# Antibody Fv variants against UPF0235 protein UW94_C0013G0018

The target is UPF0235 protein UW94_C0013G0018, from the Parcubacteria group: MKIIVHVKPRSSQAKVEQISDEEYKVWVRAVPEKGRANEEMQQLLADYFQIKRSAVRLVIGKTAREKLVEIIGK

The starting Fv, with heavy (HC) and light (LC) chains each numbered sequentially: VH: EVQLVQSGAEVKKPGESLKISCKGSGYTFTSYPLAWVRQMPGKGLEWMGMIYPPDSWTRYSPSFQGQVTISADKSITTAYLQWSSLKASDTAMYYCARYGDEEVDTIAYWGQGTLVTVSS VL: DIVMTQTPLSSPVTLGQPASISCRSSQSLLYKFVDNQLSWLQQRPGQPPRLLIYKASNRFSGVPDRFSGSGAGTDFTLKISRVEAEDVGVYYCMQSDVFPHTFGGGTKVEIK

In silico complex, binder last:
């Protein structure tokens, strides 16, 4: 399954919200530095889809606000 | 070396269908997204959409959603851009372009272009 | 959509002299310490575009060091330190921060 993820770093809460079939918004507490926001995003999506973190793969946009993410096994 | 080789120029009439192709070589076709970019005569570049070849997942620019179909056949490492009914306003140069790796993280390689001319 | 605005529209330059091209995005491409997702492309007459600069300042493979990029946030610059005849063409900025990815309107570089 492929989704577009809009990441909101430095949030007061950590959550995942589905906006549409292929679009998700993810709030992370982490700052965007050194991939910390991406790591938290991957963990939150893994928890949301009930899969391993390694099954959440960034395809493009590692340093972009909107990322193409693959959910392996979905 | 990465190469994207596109099908030849097309001269069509309004209402006709068309499918143009982009064959990738020199890389693992299923590892990188590929975009289609329009350049109308004398104009700039427009991102039409992209495809991720392993499962043919597509994302279109809102301006092109419902206007074209992007597809791929990974068995022959080829992506396609398709119209069901061409309009004169579809006259343009069409490029396929591959995204780079995680470090580059943008469009990195371009095909030679396919000129599509639609006239009565 | 993020609108990318380039200036100037045309840049006639004397052979061997520098050229400077500006690009401004309608939104910041630097979101809280993330790399700027801004690229520069060159399109020579009759040729497809090619990537010159990615992440605002990194030269892509095979690109001469006379090309350099700078800037952050909303304001970016491409510089050619000494323009050569082969540098004639149209230069585009491109953002890859949000979908759809978008291009500037282009800047034509020509020898005067």
């Amino acid at each position: 399954m492929k989704i577009i993820v809009h990441v909101k770093p430095r949030s007061s809460q950590a959550k995942v919200e589905q906006i549409s079939d292929e679009e998700y918004k993810v709030w992370v507490r982490a700052v965007p530095e050194k991939g910390r926001a991406n790591e938290e995003m991957q963990q939150l999506l893994a928890d949301y889809f009930q899969i391993k973190r390694s099954a959440v793969r960034l395809v493009i946009g590692k340093t972009a606000r909107e990322k193409l993410v693959e959910i392996i096994g979905k | 070396e990465v190469q994207l080789v596109q099908s030849g120029a097309e001269v069509k009439k309004p209402g006709e269908s068309l499918k143009i192709s982009c064959k990738g070589s020199g890389y693992t076709f299923t590892s990188y997204p590929l975009a289609w970019v329009r350049q109308m005569p004398g104009k700039g570049l427009e991102w039409m959409g992209m495809i991720y070849p392993p499962d043919s997942w597509t994302r279109y620019s809102p301006s092109f959603q419902g206007q074209v179909t992007i597809s791929a056949d990974k068995s022959i490492t080829t992506a396609y851009l398709q119209w069901s009914s061409l309009k004169a306003s579809d006259t343009a140069m069409y490029y396929c372009a591959r995204y780079g790796d995680e470090e580059v993280d943008t469009i990195a390689y371009w095909g030679q272009g396919t000129l599509v001319t639609v006239s009565s | 959509d993020i609108v990318m605005t380039q200036t100037p529209l045309s840049s006639p330059v004397t052979l061997g002299q520098p050229a400077s091209i500006s690009c401004r995005s309608s939104q910041s491409l630097l979101y809280k310490f993330v790399d700027n997702q801004l690229s520069w492309l060159q399109q020579r007459p009759g040729q497809p575009p090619r990537l010159l600069i990615y992440k605002a300042s990194n030269r892509f493979s095979g690109v001469p060091d006379r090309f350099s990029g700078s800037g952050a946030g909303t304001d970016f610059t491409l510089k050619i330190s000494r323009v050569e005849a082969e540098d004639v063409g149209v230069y585009y900025c491109m953002q890859s921060d949000v979908f759809p990815h978008t291009f500037g309107g282009g800047t034509k570089v020509e020898i005067k």

All structures here are computed, and every outcome is a prediction drawn from the modelled interface rather than a measurement.

## Design 1: tryptophan in place of LC Gln37, glutamine in place of LC Asp97

Q: How do these CDR-L1 and CDR-L3 mutations compare with the starting Fv, our reference?

A: The design is a poorer predicted binder. In the reference, LC Gln37 hydrogen-bonds to target Thr63 and touches Ala64, while LC Asp97 forms a salt bridge with target Arg65. The mutant cannot be placed reliably, so its contacts are unknown, and this pair alone cannot tell us which mutation is responsible.

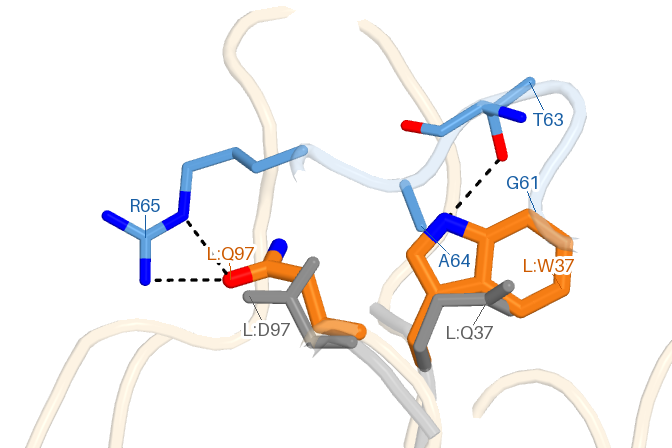
Tryptophan in place of LC Gln37 and glutamine in place of LC Asp97, with old side chains gray, new ones orange, and target Gly61, Thr63, Ala64 and Arg65 blue. The close-ups each come from a single predicted structure, whose polar contacts are dashed; only those that persist from model to model count as bonds in the text.

## Design 2: glutamate in place of LC Asp35

Q: What does a longer acid do in CDR-L1?

A: Predicted binding is about the same, and the reference stays. Either acid rests against Thr63 in a target loop, so extra reach seems to offer little. Elsewhere, LC Phe99 loses contact with target Ile60.

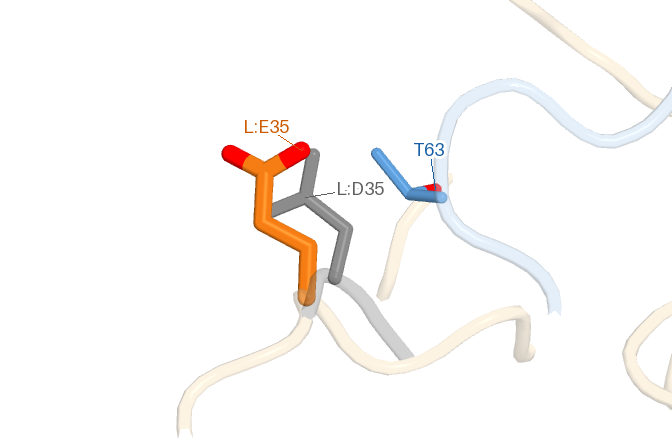
Glutamate in place of LC Asp35, with target Thr63.

## Design 3: threonine in place of HC Tyr99

Q: What if a CDR-H3 aromatic gives way to a small side chain?

A: The predicted effect is negative. HC Tyr99 lies against Ile60 on a target strand, and threonine is probably too short to cover that hydrophobic side chain. The mutant yields no trustworthy complex in which to check.

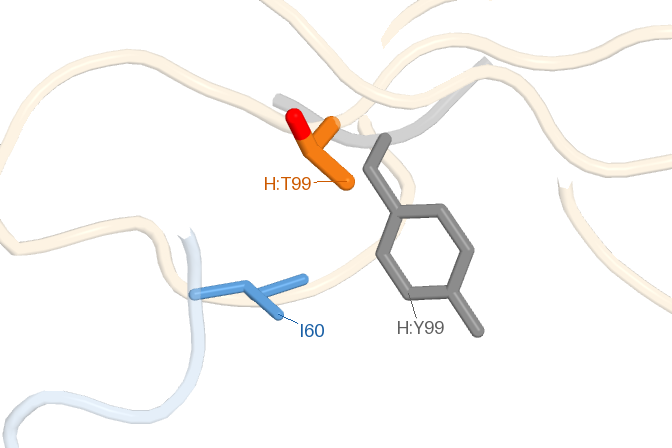
Threonine in place of HC Tyr99, with target Ile60.

## Design 4: leucine in place of LC Asp97

Q: How does a similarly branched but nonpolar side chain fare here?

A: It scores below the reference. Leucine cannot reproduce aspartate's salt bridge to target Arg65. That is the likely cost, although the modelled placement is too uncertain to show new contacts.

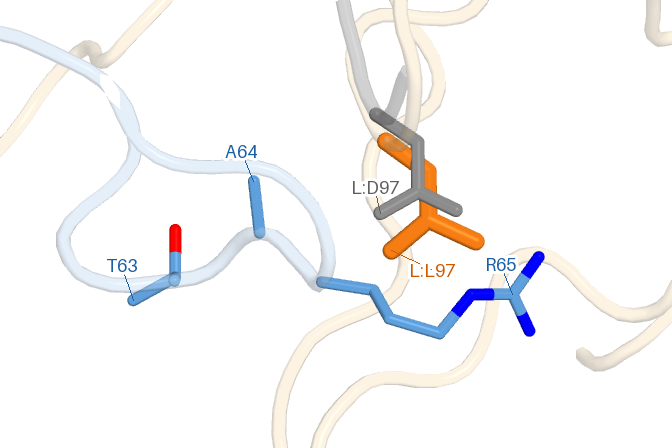
Leucine in place of LC Asp97, with target Thr63, Ala64 and Arg65.

## Design 5: phenylalanine in place of LC Asp35

Q: What happens when this CDR-L1 acid becomes aromatic?

A: The design is predicted to bind better and becomes the reference. Phenylalanine keeps the contact with target Thr63, which LC Lys55 now touches too. Target Arg65 gains a hydrogen bond from the LC Leu30 backbone and loses one from LC Gln27. Since glutamate makes little difference, the site may prefer an uncharged side chain.

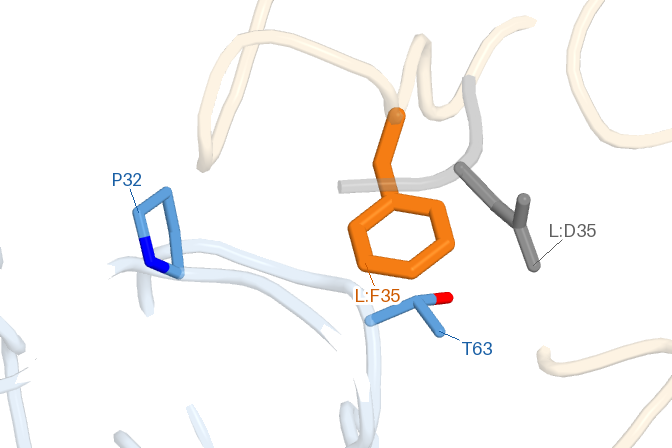
Phenylalanine in place of LC Asp35, with target Pro32 and Thr63.

## Design 6: tryptophan in place of HC Pro33

Q: What does a larger ring do in CDR-H1?

A: It gives a far poorer predicted binder. The compact proline sits against target strand residues Val59 and Ile60. Tryptophan plausibly crowds them or reshapes its own loop, but no dependable model of the complex emerges.

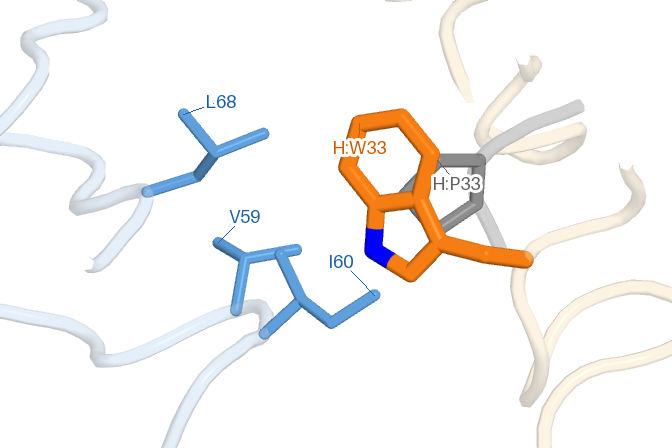
Tryptophan in place of HC Pro33, with target Val59, Ile60 and Leu68.

## Design 7: aspartate in place of HC Glu102, glycine in place of LC Phe33

Q: What follows from shortening a CDR-H3 acid and removing a CDR-L1 ring?

A: The predicted effect is positive, and both mutations join the reference. HC Asp102 retains glutamate's packing and salt bridge with target Lys62. LC Phe33 lies against target Arg10 and Pro32, whereas glycine only grazes Pro32, and the LC Leu30 bond to target Arg65 disappears. These contacts do not explain the gain, and neither mutation can be credited from this pair alone.

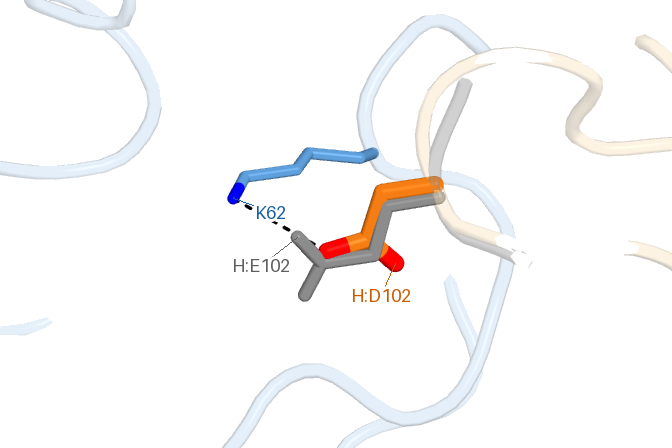
Aspartate in place of HC Glu102, with target Lys62.

## Design 8: aspartate in place of LC Lys32

Q: How does reversing a CDR-L1 charge play out?

A: The design is predicted to bind more tightly and is the new reference. Lysine only brushes target Pro9, Arg10 and Pro32, and aspartate just as lightly meets target Val31, Pro32, Glu33, Gly35 and Ala37. The benefit probably comes through its neighbours as the loop settles differently. LC Tyr31 gains packing against target Val7 and a hydrogen bond to Asn38, and LC Leu30 recovers its bond to target Arg65.

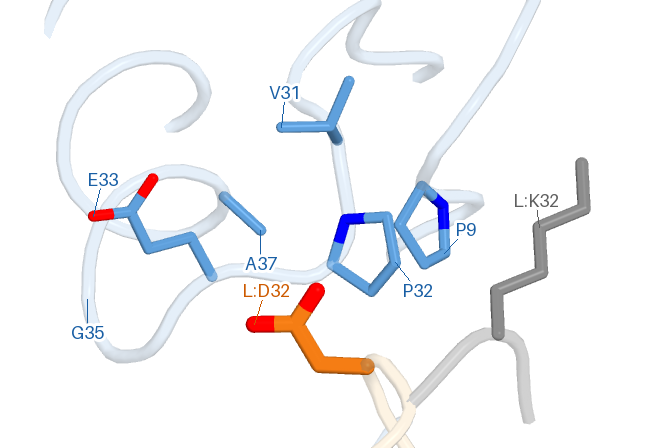
Aspartate in place of LC Lys32, with the old binder overlaid on the new pose and target Pro9, Val31, Pro32, Glu33, Gly35 and Ala37.

## Design 9: glutamate in place of HC Asp102, methionine in place of LC Val98

Q: What do longer side chains in CDR-H3 and CDR-L3 bring?

A: The design scores about level with the reference, which stays. Either acid pairs with target Lys62. Methionine keeps valine's contact with target Glu66 and also reaches His6 and Arg65, so a wider footprint need not improve a prediction.

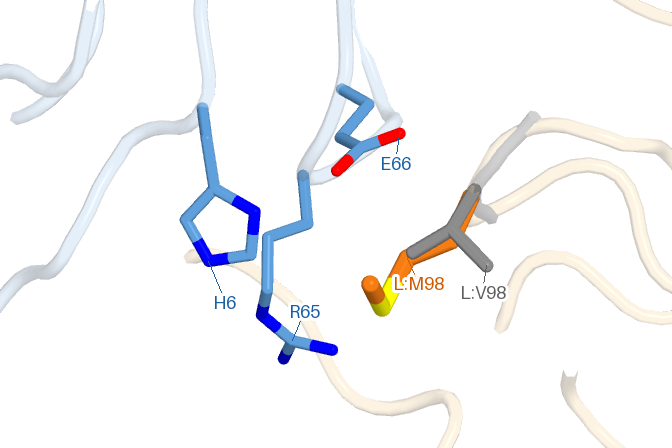
Methionine in place of LC Val98, with target His6, Arg65 and Glu66.

## Design 10: tyrosine in place of HC Trp57

Q: What comes of exchanging aromatics in CDR-H2?

A: The design is predicted to bind more weakly. Tyrosine preserves the contacts with target Lys2, Glu22 and Leu68, including the Glu22 hydrogen bond, but loses Ile4. Although HC Asp55 gains packing against target Lys2, tryptophan's broader ring apparently suits this strand surface better.

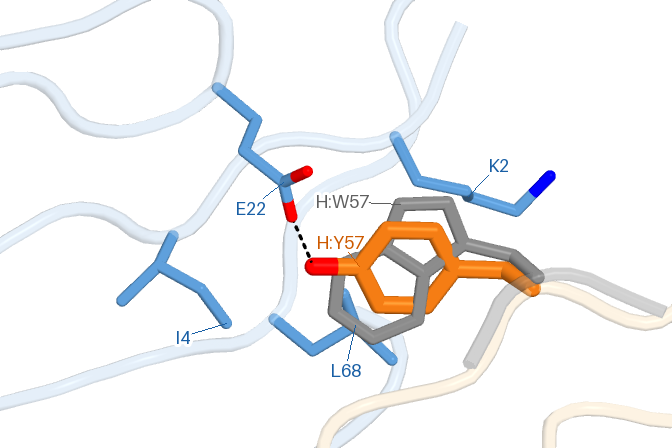
Tyrosine in place of HC Trp57, with target Lys2, Ile4, Glu22 and Leu68.

## Design 11: aspartate in place of LC Phe35, isoleucine in place of LC Asp97

Q: What if CDR-L1 gains an acid while CDR-L3 gives one up?

A: The result scores below the reference. LC Asp35 touches target Thr63 but lacks phenylalanine's contact with Lys34. Isoleucine keeps the backbone-to-backbone bonds with target Arg65 and Glu66 but forfeits the salt bridge, and the LC Leu30 bond goes too. Designs 4 and 5 suggest that both mutations contribute.

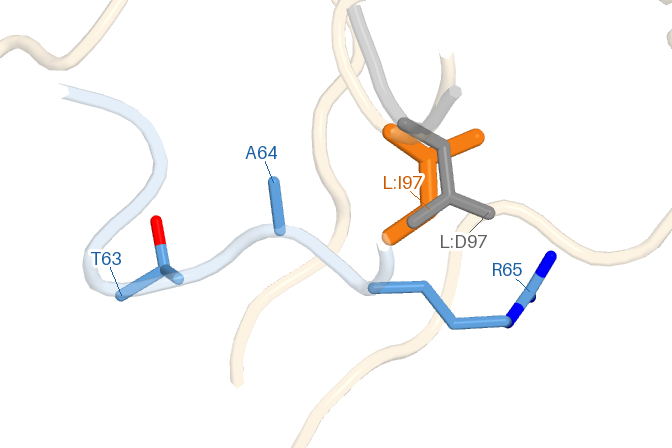
Isoleucine in place of LC Asp97, with target Thr63, Ala64 and Arg65.

## Design 12: glutamine in place of LC Leu30, threonine in place of LC Phe35

Q: How do neutral polar residues compare with hydrophobic ones in CDR-L1?

A: Predicted binding hardly changes, and neither mutation is kept. Glutamine loses leucine's backbone bond to target Arg65, and threonine touches target Thr63 but not Lys34. Among other shifts, LC Tyr31 loses its bond to target Asn38, while HC Trp57 gains one to the target Lys2 backbone. Being uncharged may matter more than being aromatic at LC position 35, though the paired mutation clouds that inference.

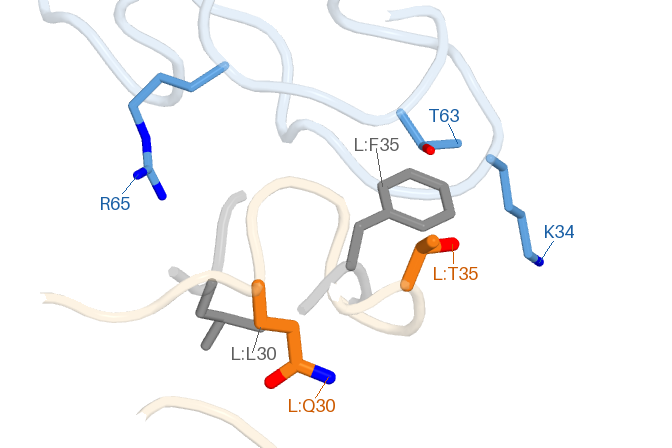
Glutamine in place of LC Leu30 and threonine in place of LC Phe35, with target Lys34, Thr63 and Arg65.

## Design 13: serine in place of HC Tyr99, tryptophan in place of LC Asp97

Q: What happens with a ring removed from CDR-H3 and another added to CDR-L3?

A: The predicted effect is strongly negative. Serine scarcely reaches target Ile60, where tyrosine packs. Tryptophan lies against target Ala64 and Arg65 with no salt bridge, and the backbones of LC Ser28 and Leu30 release that arginine. Weakening two separate anchors probably accounts for the size of the drop.

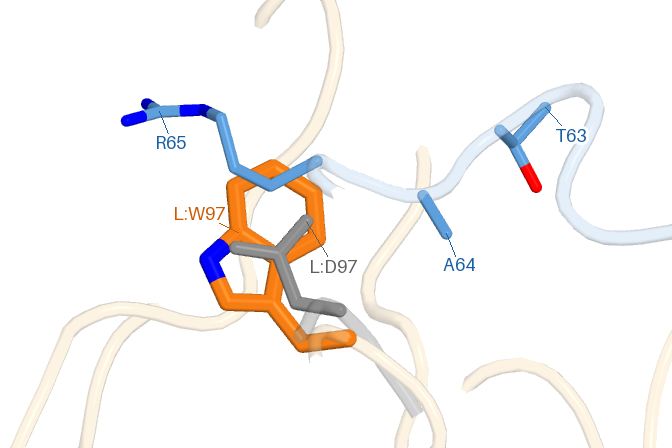
Tryptophan in place of LC Asp97, with target Thr63, Ala64 and Arg65.

## Design 14: tryptophan in place of LC Ser28

Q: What does a large side chain do early in CDR-L1?

A: The design is predicted to bind worse. The position keeps its backbone bond to target Arg65, but LC Leu30 loses its own, and LC Phe35 parts from target Lys34. LC Asp32 does gain packing against target Pro32, so the cost may lie in a rearranged loop.

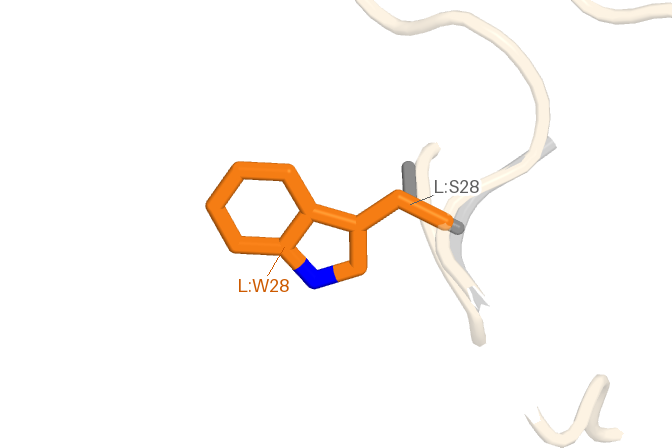
Tryptophan in place of LC Ser28, with no target residue near enough to draw.

## Design 15: serine in place of LC Asp32, leucine in place of LC Asp97

Q: What results from neutralizing both of these acids?

A: The design scores far below the reference. Serine settles against target Pro32, which aspartate only skims. Leucine keeps the backbone pairing with target Arg65 and Glu66, but Arg65 loses its salt bridge and its bonds to LC Ser28 and Leu30, while gaining one to LC Gln27. Designs 4 and 8 suggest that both positions could matter.

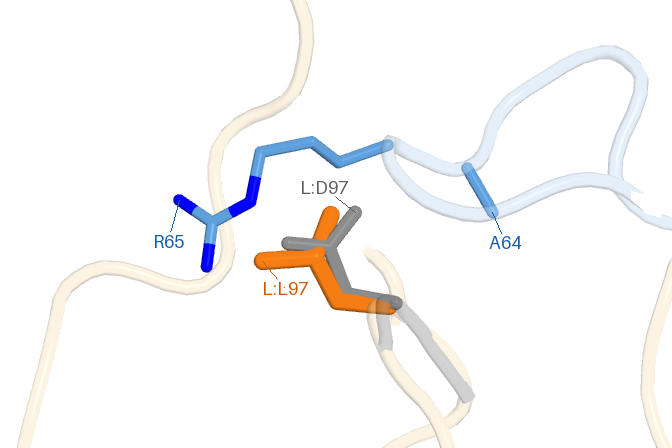
Leucine in place of LC Asp97, with target Ala64 and Arg65.

## What this target wants from a binder

Design 8 ranks best and is a far better predicted binder than the start. It carries aspartate in place of HC Glu102, aspartate in place of LC Lys32, glycine in place of LC Phe33 and phenylalanine in place of LC Asp35.

Its sequence: VH: EVQLVQSGAEVKKPGESLKISCKGSGYTFTSYPLAWVRQMPGKGLEWMGMIYPPDSWTRYSPSFQGQVTISADKSITTAYLQWSSLKASDTAMYYCARYGDDEVDTIAYWGQGTLVTVSS VL: DIVMTQTPLSSPVTLGQPASISCRSSQSLLYDGVFNQLSWLQQRPGQPPRLLIYKASNRFSGVPDRFSGSGAGTDFTLKISRVEAEDVGVYYCMQSDVFPHTFGGGTKVEIK

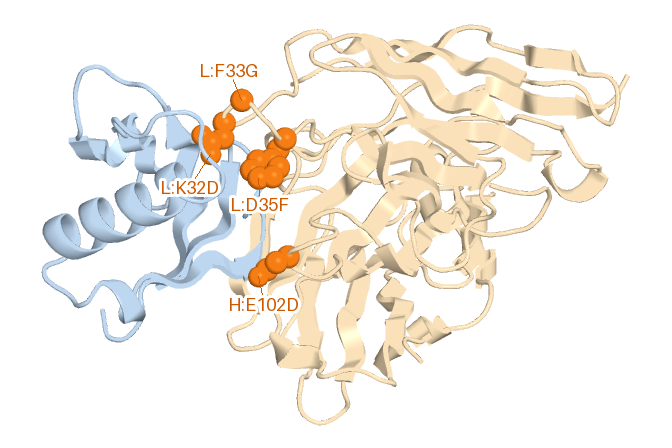
The whole final complex, with the target pale blue, the binder pale orange and side chains that differ from the start as orange spheres.

Against the target's strands, the predictions favor well-fitted rings: compact HC Pro33 on target Val59 and Ile60, aromatic HC Tyr99 on target Ile60, and broad HC Trp57 reaching target Ile4. Against the loop from target Gly61 to Arg65, they favor acids: LC Asp97 for Arg65, and apparently either acid at HC position 102 for Lys62.

In CDR-L1, they favor an uncharged residue at position 35 and aspartate over lysine at 32, alongside Gly33, whose own contribution is not isolated. In that arrangement LC Tyr31 contacts the target broadly, and the backbones of LC Ser28 and Leu30 hold target Arg65.

The predictions argue against removing the charge at LC Asp97, shrinking HC Tyr99 or Trp57, and putting tryptophan in place of HC Pro33 or LC Ser28.